# Reading a Designed Interface: Replacements in a Binder for an HD Domain-Containing Protein

The target is an HD domain-containing protein from a marine sediment metagenome.

Target sequence: MLIVAIFSFLFSYVTRLDRENCINNYFTGLFHDLPEVLTRDIINPVKKSVKGLDELIKDYEVEEMEKKIYKLIPEGWQNDIRMFTEDEFSDTSKRNGELVKAADDLAAFIEAYLALKNGIKNEDLIYAKNKLTRKYKSRNIAGINFGEIYADFD

Starting binder sequence: ASDDDDEDLARELIRIHLFIKEWFKEYLEEDDDDGDLEEIVEYLEQAAQAFNAFLEEFFGDDVLEELA

This is the structural model for those sequences.
């Protein structure tokens, strides 16, 4: 999703993270959904209905990246691409996964908010929007008050 | 001074981003049948344009023009 990269950069920049973190958080946001391009025709219809499926989907995404993407890129890129796609929400000294997750959640909230504002009435969207608002109501991540960000949407 | 450093970071990000996009795009020029790769290149192009538009609003600069 395009906006996750932008939010990951913005949040890294405003919290004064070093250049390596800003770059890695941006590219984590940019690439974190890339494996889904490879798998979505097979996986999306069943993704929500099966417990434990998330781990199997992740393993399949890794396998498809090995078959289709890693052969096209220099070997020196592979460790970075794995960090962006396989381990995208964990924290390291070079990448703030919690901040990237917050960016991803904010993007999902905005999508639900805009859909509801444009007249699409769906209880799943209302539930998702309210759930994310509650999740971030009192959250500070890297010095950013996400509760205030969510409050600006009404 | 910090504004110049921040613009240098933004230019570095866009340069790397566009280099990656062009890397994948060259494979498309050799094989038109890869629909997944075409979708990836289109995503990367759209993301670079969106990021540049964001940077123009945030910093007041058009970073993509400076890279041409």
């Amino acid at each position: 999703m395009l906006i996750v990269a932008i939010f990951s950069f913005l949040f890294s920049y405003v919290t004064r993270l070093d250049r390596e973190n800003c770059i890695n958080n941006y590219f984590t946001g940019l690439f974190h959904d890339l494996p889904e391009v490879l798998t979505r025709d097979i996986i999306n219809p069943v993704k929500k209905s099966v417990k434990g499926l998330d781990e199997l989907i992740k393993d399949y995404e890794v396998e498809e990246m090995e078959k289709k993407i890693y052969k096209l890129i220099p070997e020196g890129w592979q460790n970075d691409i794995r960090m962006f796609t396989e381990d995208e929400f964990s924290d390291t000294s070079k990448r703030n996964g919690e901040l990237v997750k917050a960016a991803d959640d904010l993007a999902a909230f905005i999508e639900a908010y805009l859909a509801l504002k444009n007249g699409i009435k769906n209880e799943d969207l209302i539930y998702a929007k309210n759930k994310l608002t509650r999740k971030y109501k009192s959250r500070n991540i890297a010095g950013i008050n996400f509760g205030e960000i969510y409050a600006d949407f009404d | 001074a910090s504004d110049d450093d921040d613009e240098d970071l933004a230019r570095e990000l866009i340069r790397i981003h566009l280099f990656i996009k062009e890397w994948f795009k060259e494979y498309l020029e050799e094989d038109d049948d890869d629909g997944d790769l075409e979708e990836i290149v289109e995503y990367l192009e759209q993301a670079a344009q969106a990021f540049n538009a964001f940077l123009e609003e945030f910093f007041g600069d058009d970073v993509l023009e400076e890279l041409a």

Every structure and every outcome below is computed, not measured, so real binding could turn out differently in an experiment.

## 1. I16Y, L44G and F54L

The first candidate carries three replacements, I16Y in the binder's helix 1 and L44G and F54L in its helix 2, and is expected to be a far weaker binder than the parent, here the starting design. In the parent, I16 touches the target's F27, L44 touches L30 and F31, and F54 sits among I6, F9 and L10. The model places none of the new side chains reliably. Glycine has no side chain to offer L30 and F31, which may contribute, but the three changes cannot be separated. The parent stays.

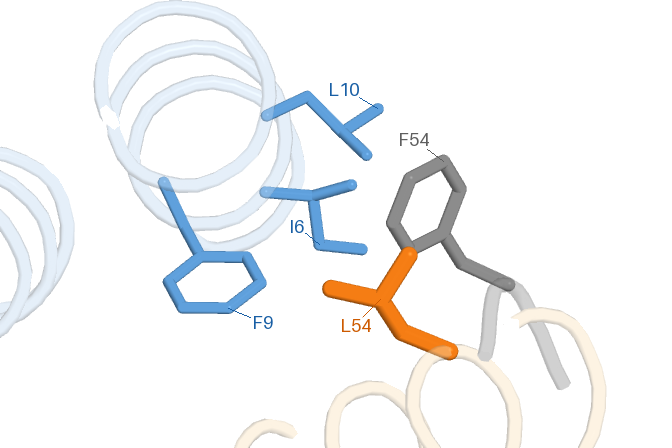
Close-up of F54L, with the old side chain in gray, the new one in orange and the target's I6, F9 and L10 in blue. The close-ups each come from a single predicted structure, whose polar contacts are dashed; the text goes by what most predictions agree on, which may be fewer bonds.

## 2. D36S, A50S and F59Y

With D36S, A50S and F59Y, all in helix 2, this candidate is also expected to be a far weaker binder, and the parent is kept. The parent's D36 forms a salt bridge with the target's K68 and touches L38; A50 only grazes I6, while F59 lies against Y13. No dependable position is predicted for the replacements. Serine carries no charge to pair with K68, a plausible cost, though nothing here isolates it from the other two changes.

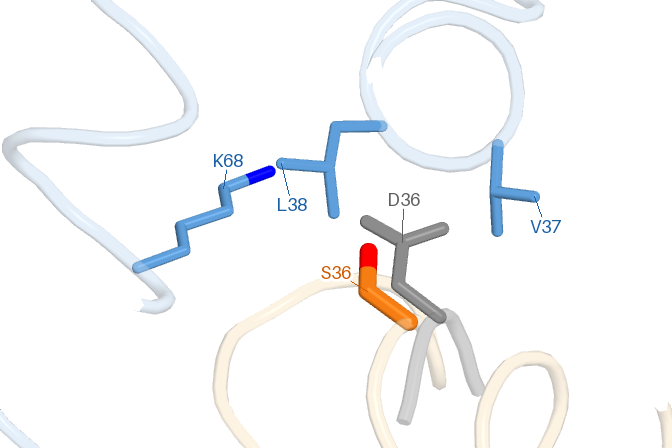
Close-up of D36S, with the target's V37, L38 and K68.

## 3. D36S, L37F and E39R

Three neighbors at the start of helix 2 change together: D36S, L37F and E39R. The candidate is expected to be a far weaker binder than the parent, which remains in place. In the parent, D36 pairs with the target's K68 and E39 with its R40, while L37 touches L72. The new side chains have no reliable modelled placement. Arginine at 39 would put a positive charge where a negative one had faced R40, so repulsion is a reasonable inference, but the share of each replacement is unknown.

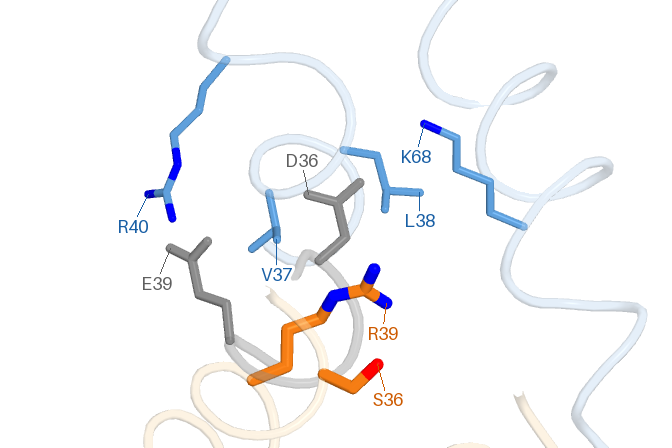
Close-up of E39R and D36S, laid onto the earlier design's pose, with the target's V37, L38, R40 and K68.

## 4. A1H, Y27K and F51L

This candidate combines A1H in the loop at the binder's start, Y27K in helix 1 and F51L in helix 2. It is expected to be a stronger binder than the parent and becomes the new parent. H1 gains contacts with the target's Y13 and R16, where A1 has none that last. At 27, the tyrosine side chain's hydrogen bond to the backbone of L72 disappears, and K27 only grazes that residue. L51 keeps the contact with Y26 but gives up F9. Elsewhere, the backbone of the binder's D8 gains a hydrogen bond to R19. The new contacts at the binder's start may outweigh the losses, but which replacement helps is not resolved.

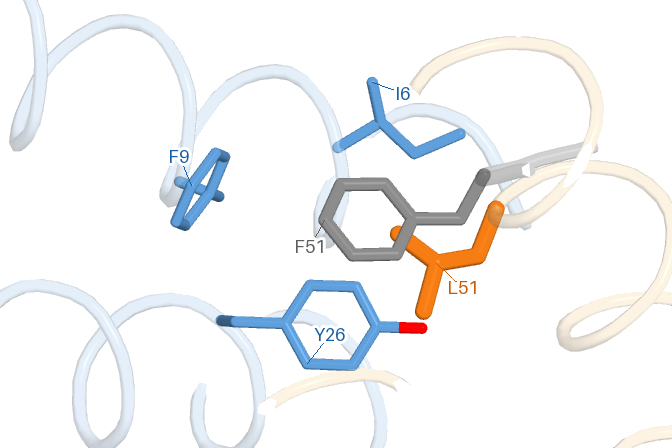
Close-up of F51L, with the target's I6, F9 and Y26.

## 5. L13M, Y43I and F54Y

L13M in helix 1 joins Y43I and F54Y in helix 2, and the candidate is expected to be a far weaker binder than the parent, which is retained. The parent's L13 sits among the target's F9, I23, Y26 and F27. Y43 touches L2, L30 and L34, and its side chain hydrogen-bonds to the backbone of L30; F54 rests against I6, F9 and L10. None of the replacements is placed with confidence. Isoleucine cannot make a side-chain hydrogen bond, so that link to L30 must go, though its weight in the result is uncertain.

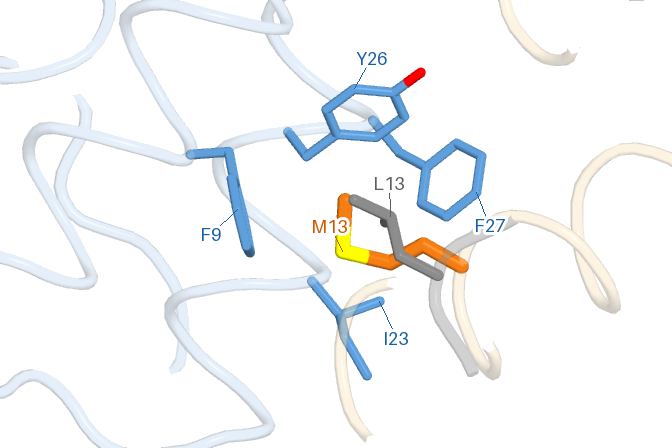
Close-up of L13M, with the target's F9, I23, Y26 and F27.

## 6. W23H

A single replacement in helix 1, W23H, gives a candidate expected to bind about as strongly as the parent, so the parent does not change. The side chain of W23 hydrogen-bonds to the backbone of the target's L72 and touches P74 and W77. H23 keeps all of this and adds I73. Histidine is also aromatic and able to hydrogen-bond, which probably explains why it substitutes so well. Small losses appear elsewhere: the binder's H1 leaves Y13, and its Y43 leaves L34.

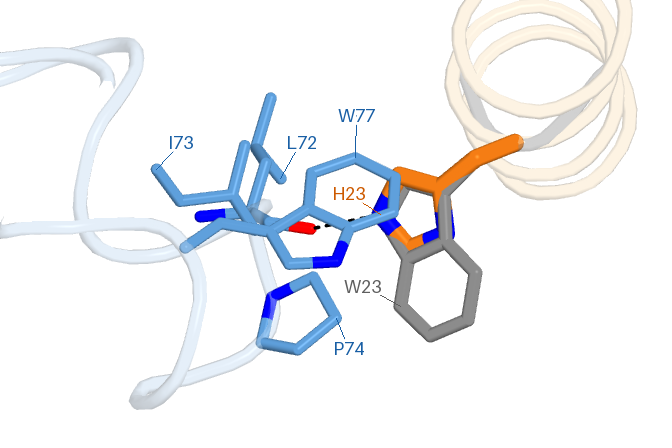
Close-up of W23H, with the target's L72, I73, P74 and W77.

## 7. W23H, D36A and F58L

Here W23H returns, accompanied by D36A and F58L in helix 2. The candidate is expected to be neither a stronger nor a weaker binder to any clear degree, and the parent holds. H23 again keeps the hydrogen bond to L72 and the contacts with P74 and W77. A36 loses the salt bridge with the target's K68 and merely brushes L38. L58 keeps Y13 but drops L10, while the binder's neighboring L55 picks up F9. In this combination, the charge at 36 appears to be dispensable, unless another change compensates for it.

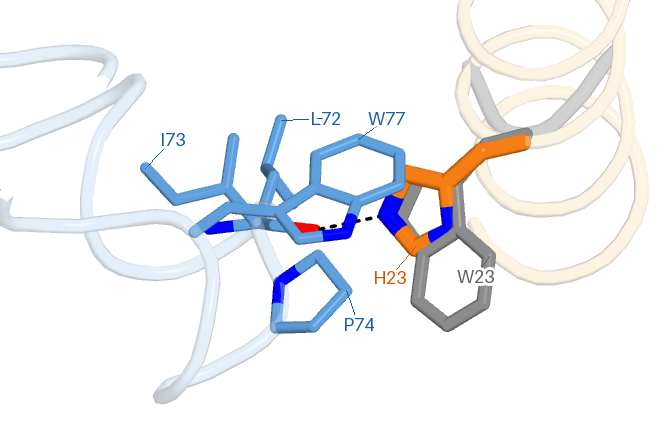
Close-up of W23H, with the target's L72, I73, P74 and W77.

## 8. L13V

L13V, alone in helix 1, yields a candidate expected to be a weaker binder, and the parent is kept. The parent's L13 reaches the target's F9, I23, Y26 and F27; V13 reaches only F9 and Y26. Valine's shorter side chain likely accounts for the missing contacts. The binder's H1 also loses Y13, and its F59 loses F9.

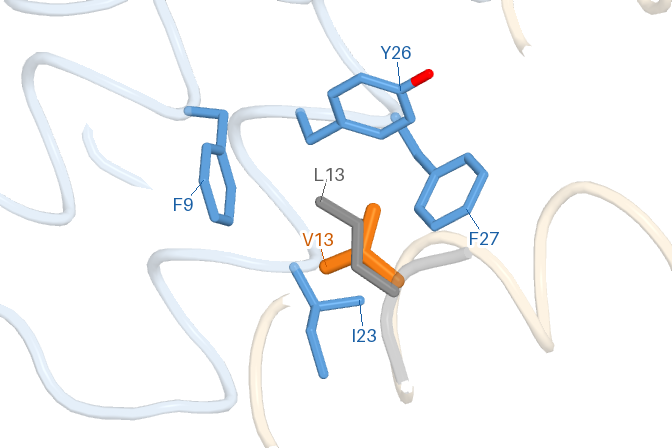
Close-up of L13V, with the target's F9, I23, Y26 and F27.

## 9. L51P

The only replacement is L51P, within helix 2, and the candidate is expected to be a far weaker binder than the parent, which stays. L51 touches the target's Y26, whereas P51 has no trustworthy modelled position. One modest contact seems too little to explain so large a change. Proline disrupts helices, so the likelier cause is damage to helix 2 itself, which carries many other contacts.

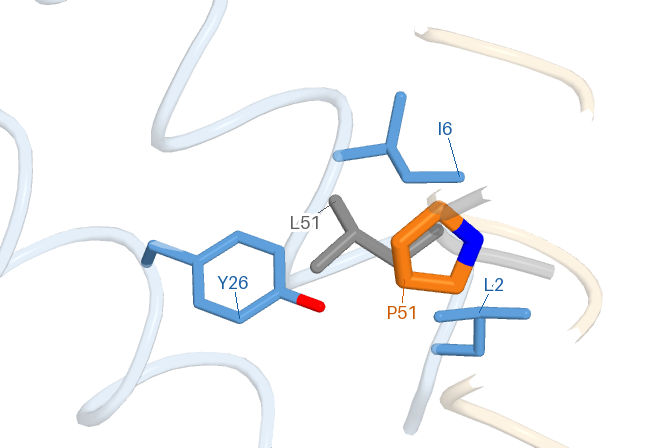
Close-up of L51P, with the target's L2, I6 and Y26.

## 10. I16K

I16K, on its own in helix 1, gives a candidate expected to be a stronger binder than the parent, whose place it takes. I16 touches the target's I23 and F27; K16 holds on to F27 alone. Around it, the binder's L9 gains Y13, and F19 and I20 both gain P74, while H1 loses Y13 and both L13 and I20 lose F27. This mixed exchange does not plainly explain the gain. Lysine's long carbon chain can lie against F27 while its charged end stays in water, which may suit the edge of a contact surface.

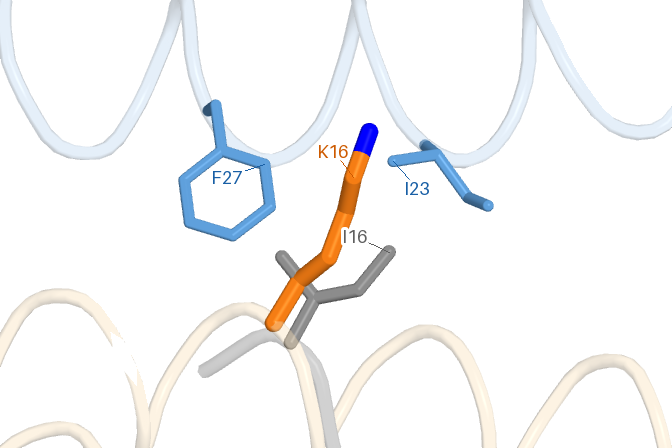
Close-up of I16K, with the target's I23 and F27.

## 11. L13V

L13V is tried again, now beside K16, and the candidate is expected to bind about as well as the parent, which is retained. In this parent, L13 touches the target's F9, I23 and Y26, and V13 gives up only I23. With F27 already out of L13's reach, the shorter side chain probably has less to lose than before. The binder's I20 and L44 each gain F31, while L9 loses Y13, H17 loses its packing against Y26, and Y43 loses L34.

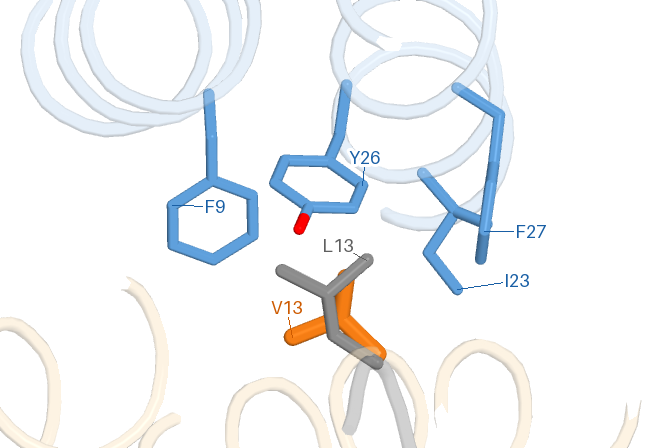
Close-up of L13V, with the target's F9, I23, Y26 and F27.

## 12. L37F, Q46N and A50L

All in helix 2, L37F, Q46N and A50L make a candidate expected to be on a par with the parent, so nothing is carried forward. F37 makes firm contact with the target's I69 and L72, where L37 only skims L72. L50 settles against L2 and I6, whereas A50 hardly meets I6. N46, like Q46, stays at the fringe of L2. Larger nonpolar side chains do add contacts here, yet no predicted benefit follows, and the contacts do not say why.

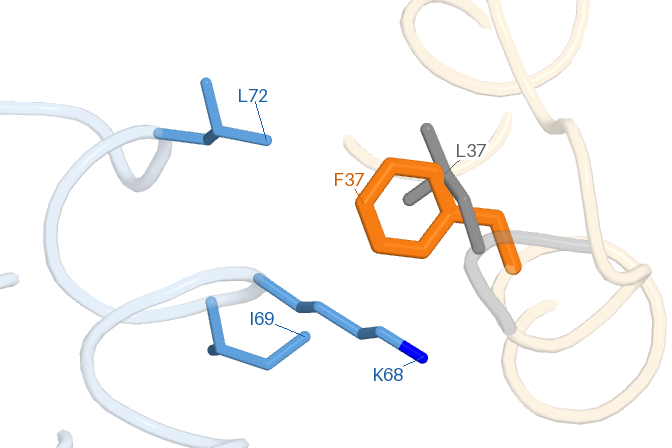
Close-up of L37F, with the target's K68, I69 and L72.

## 13. L9Q, L44D and Q46Y

This candidate carries L9Q in helix 1 with L44D and Q46Y in helix 2, and is expected to be a far weaker binder; the parent stands. L9 sits among the target's F9, Y13, R19, C22 and I23, L44 touches L30, and Q46 is only marginally in contact with L2. The replacements have no reliable predicted placement. Putting a polar group at 9 and a charge at 44, both against largely nonpolar surroundings, is a likely cost, though the two are not tested apart.

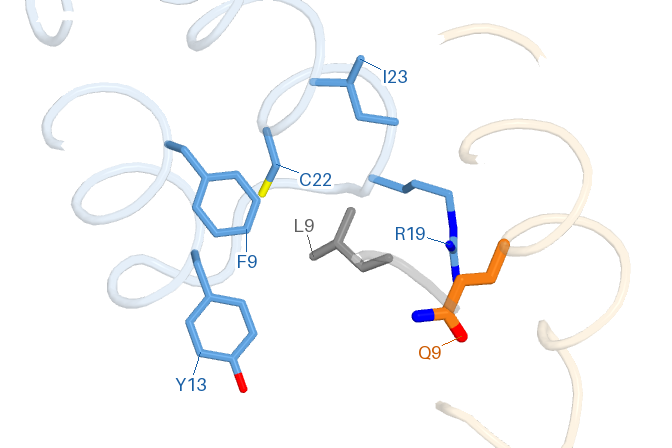
Close-up of L9Q, laid onto the earlier design's pose, with the target's F9, Y13, R19, C22 and I23.

## 14. E7R, D36A and I40T

E7R in helix 1 is combined with D36A and I40T in helix 2. The candidate is expected to be a stronger binder than the parent and replaces it. Position 7 has no lasting target contact before or after. A36 gives up the salt bridge with the target's K68 but still touches that residue. T40 keeps L34 and exchanges L38 for I69, which the binder's L37 now reaches as well. The extra contact with I69 may help, but the gain cannot be assigned to any one replacement.

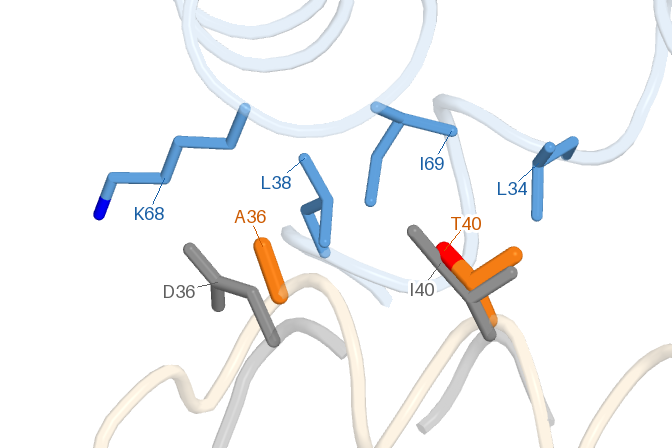
Close-up of D36A and I40T, with the target's L34, L38, K68 and I69.

## 15. L13V, W23H and E39L

L13V and W23H in helix 1 meet E39L in helix 2, and the candidate is expected to be a weaker binder than the parent, which is kept. V13 loses the target's I23. H23 preserves the hydrogen bond to the backbone of L72 but trades I73 and P74 for L72 itself. L39 touches L38, and the salt bridge between E39 and R40 is gone. Losing that charge pair is a plausible cause, since L13V and W23H have each been neutral alone on an earlier parent, but the set does not prove it.

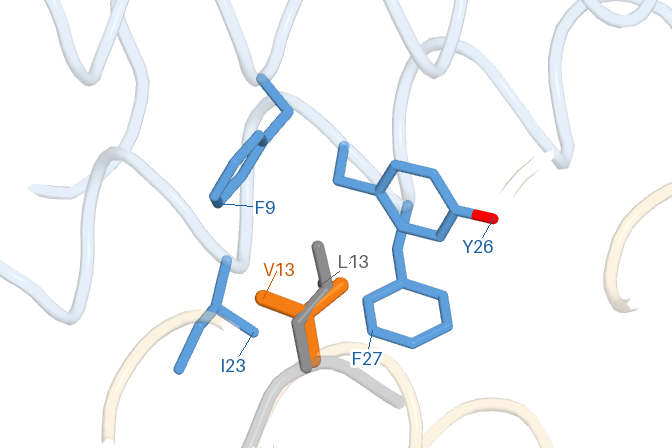
Close-up of L13V, with the target's F9, I23, Y26 and F27.

## 16. H17W

With H17W as its sole replacement, in helix 1, the candidate is expected to be a far weaker binder, and the parent remains. W17 still touches the target's Y26, F27 and L30, as H17 does, but the hydrogen bond to Y26 is lost. Contacts also vanish at a distance: the binder's F24 leaves L72, L37 leaves I69 and L44 leaves L30. Tryptophan's greater bulk may disturb the fit between the two proteins.

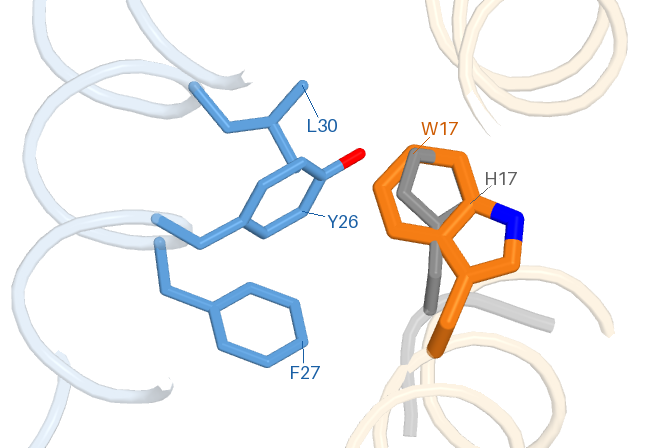
Close-up of H17W, with the target's Y26, F27 and L30.

## 17. L18R

L18R, another lone replacement in helix 1, leaves the candidate expected to bind much as the parent does, and the parent is unchanged. Neither L18 nor R18 has a lasting contact with the target, which probably explains the small effect. The binder's L9 loses Y13 and its W23 loses I73, without a clear predicted penalty.

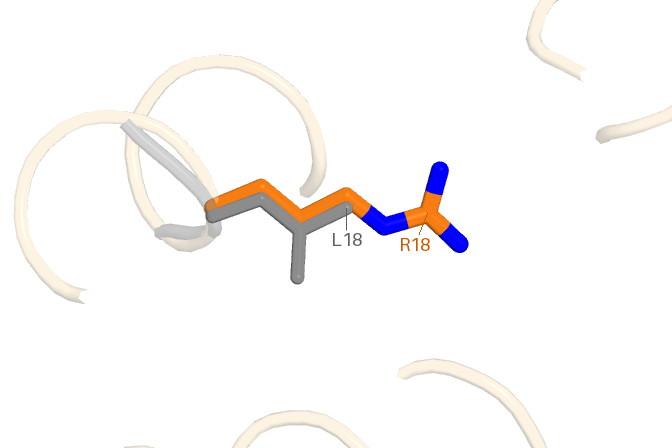
Close-up of L18R, where no target residue is close enough to be drawn.

## 18. L13V, A47G and F58L

L13V in helix 1 is joined by A47G and F58L in helix 2, and the candidate is expected to be about equal to the parent, which is not replaced. V13 again loses the target's I23, and G47 weakens the contact that A47 makes with L2. L58 keeps both L10 and Y13, and the binder's L55 gains F9 as L9 loses Y13. Leucine is still a sizeable nonpolar side chain, which may be why it serves at 58.

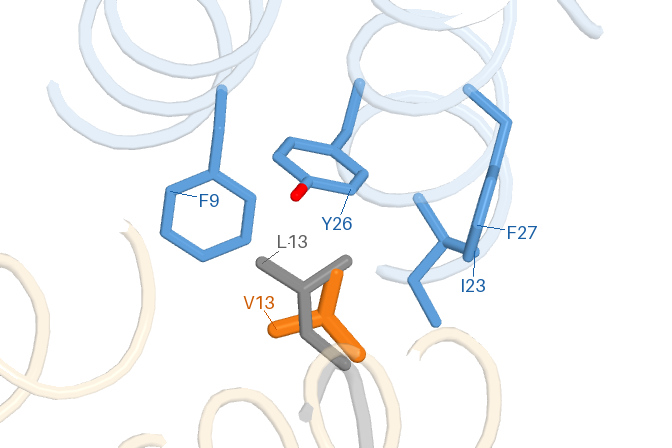
Close-up of L13V, with the target's F9, I23, Y26 and F27.

## The final design

The best design overall is the candidate with E7R, D36A and I40T, which also carries A1H, I16K, Y27K and F51L from earlier rounds. It is expected to be a far stronger binder than the starting design.

Final binder sequence: HSDDDDRDLARELIRKHLFIKEWFKEKLEEDDDDGALEETVEYLEQAAQALNAFLEEFFGDDVLEELA

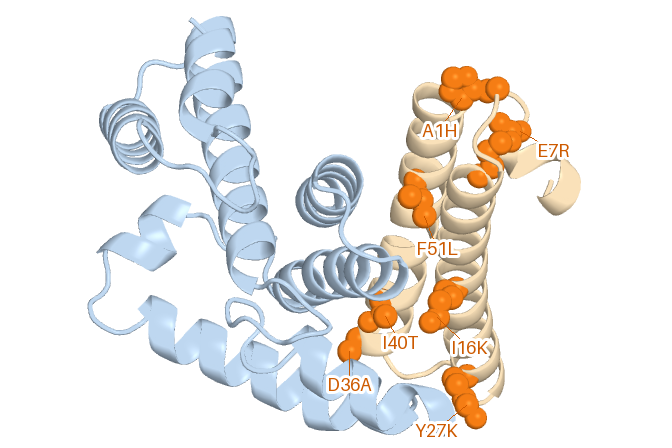
The whole final complex, with the target in pale blue, the binder in pale orange and the side chains that differ from the start as orange spheres.

## What this target wants from a binder

The predictions favor two helices that present mostly nonpolar side chains to the target's own helices. In helix 1, L9 and L13 fill the area around F9, C22, I23 and Y26. Leucine is the safer choice at 13, since valine ranges from neutral to worse. A polar side chain at 9 is best avoided, although its one test comes in a set.

Position 16 favors lysine over isoleucine. Position 17 favors histidine, which hydrogen-bonds to Y26, and tryptophan there is a clear risk. Position 23 needs an aromatic side chain that can hydrogen-bond to the backbone of L72; tryptophan and histidine both serve.

In helix 2, phenylalanine at 54 and leucine at 44 look worth keeping, because every set that alters them fares far worse, though neither is tested alone. Leucine suits 51 and proline does not. Position 58 accepts leucine in two sets without clear loss.

Charge matters unevenly. Glutamate at 39, facing R40, seems worth keeping, since both sets that remove it do worse. Aspartate at 36 appears dispensable despite its pairing with K68: alanine there appears in one neutral set and one improved set, while serine appears only in sets that fail badly. Finally, added contacts alone are a poor guide, as larger side chains at 37 and 50 bring more of them with no predicted gain.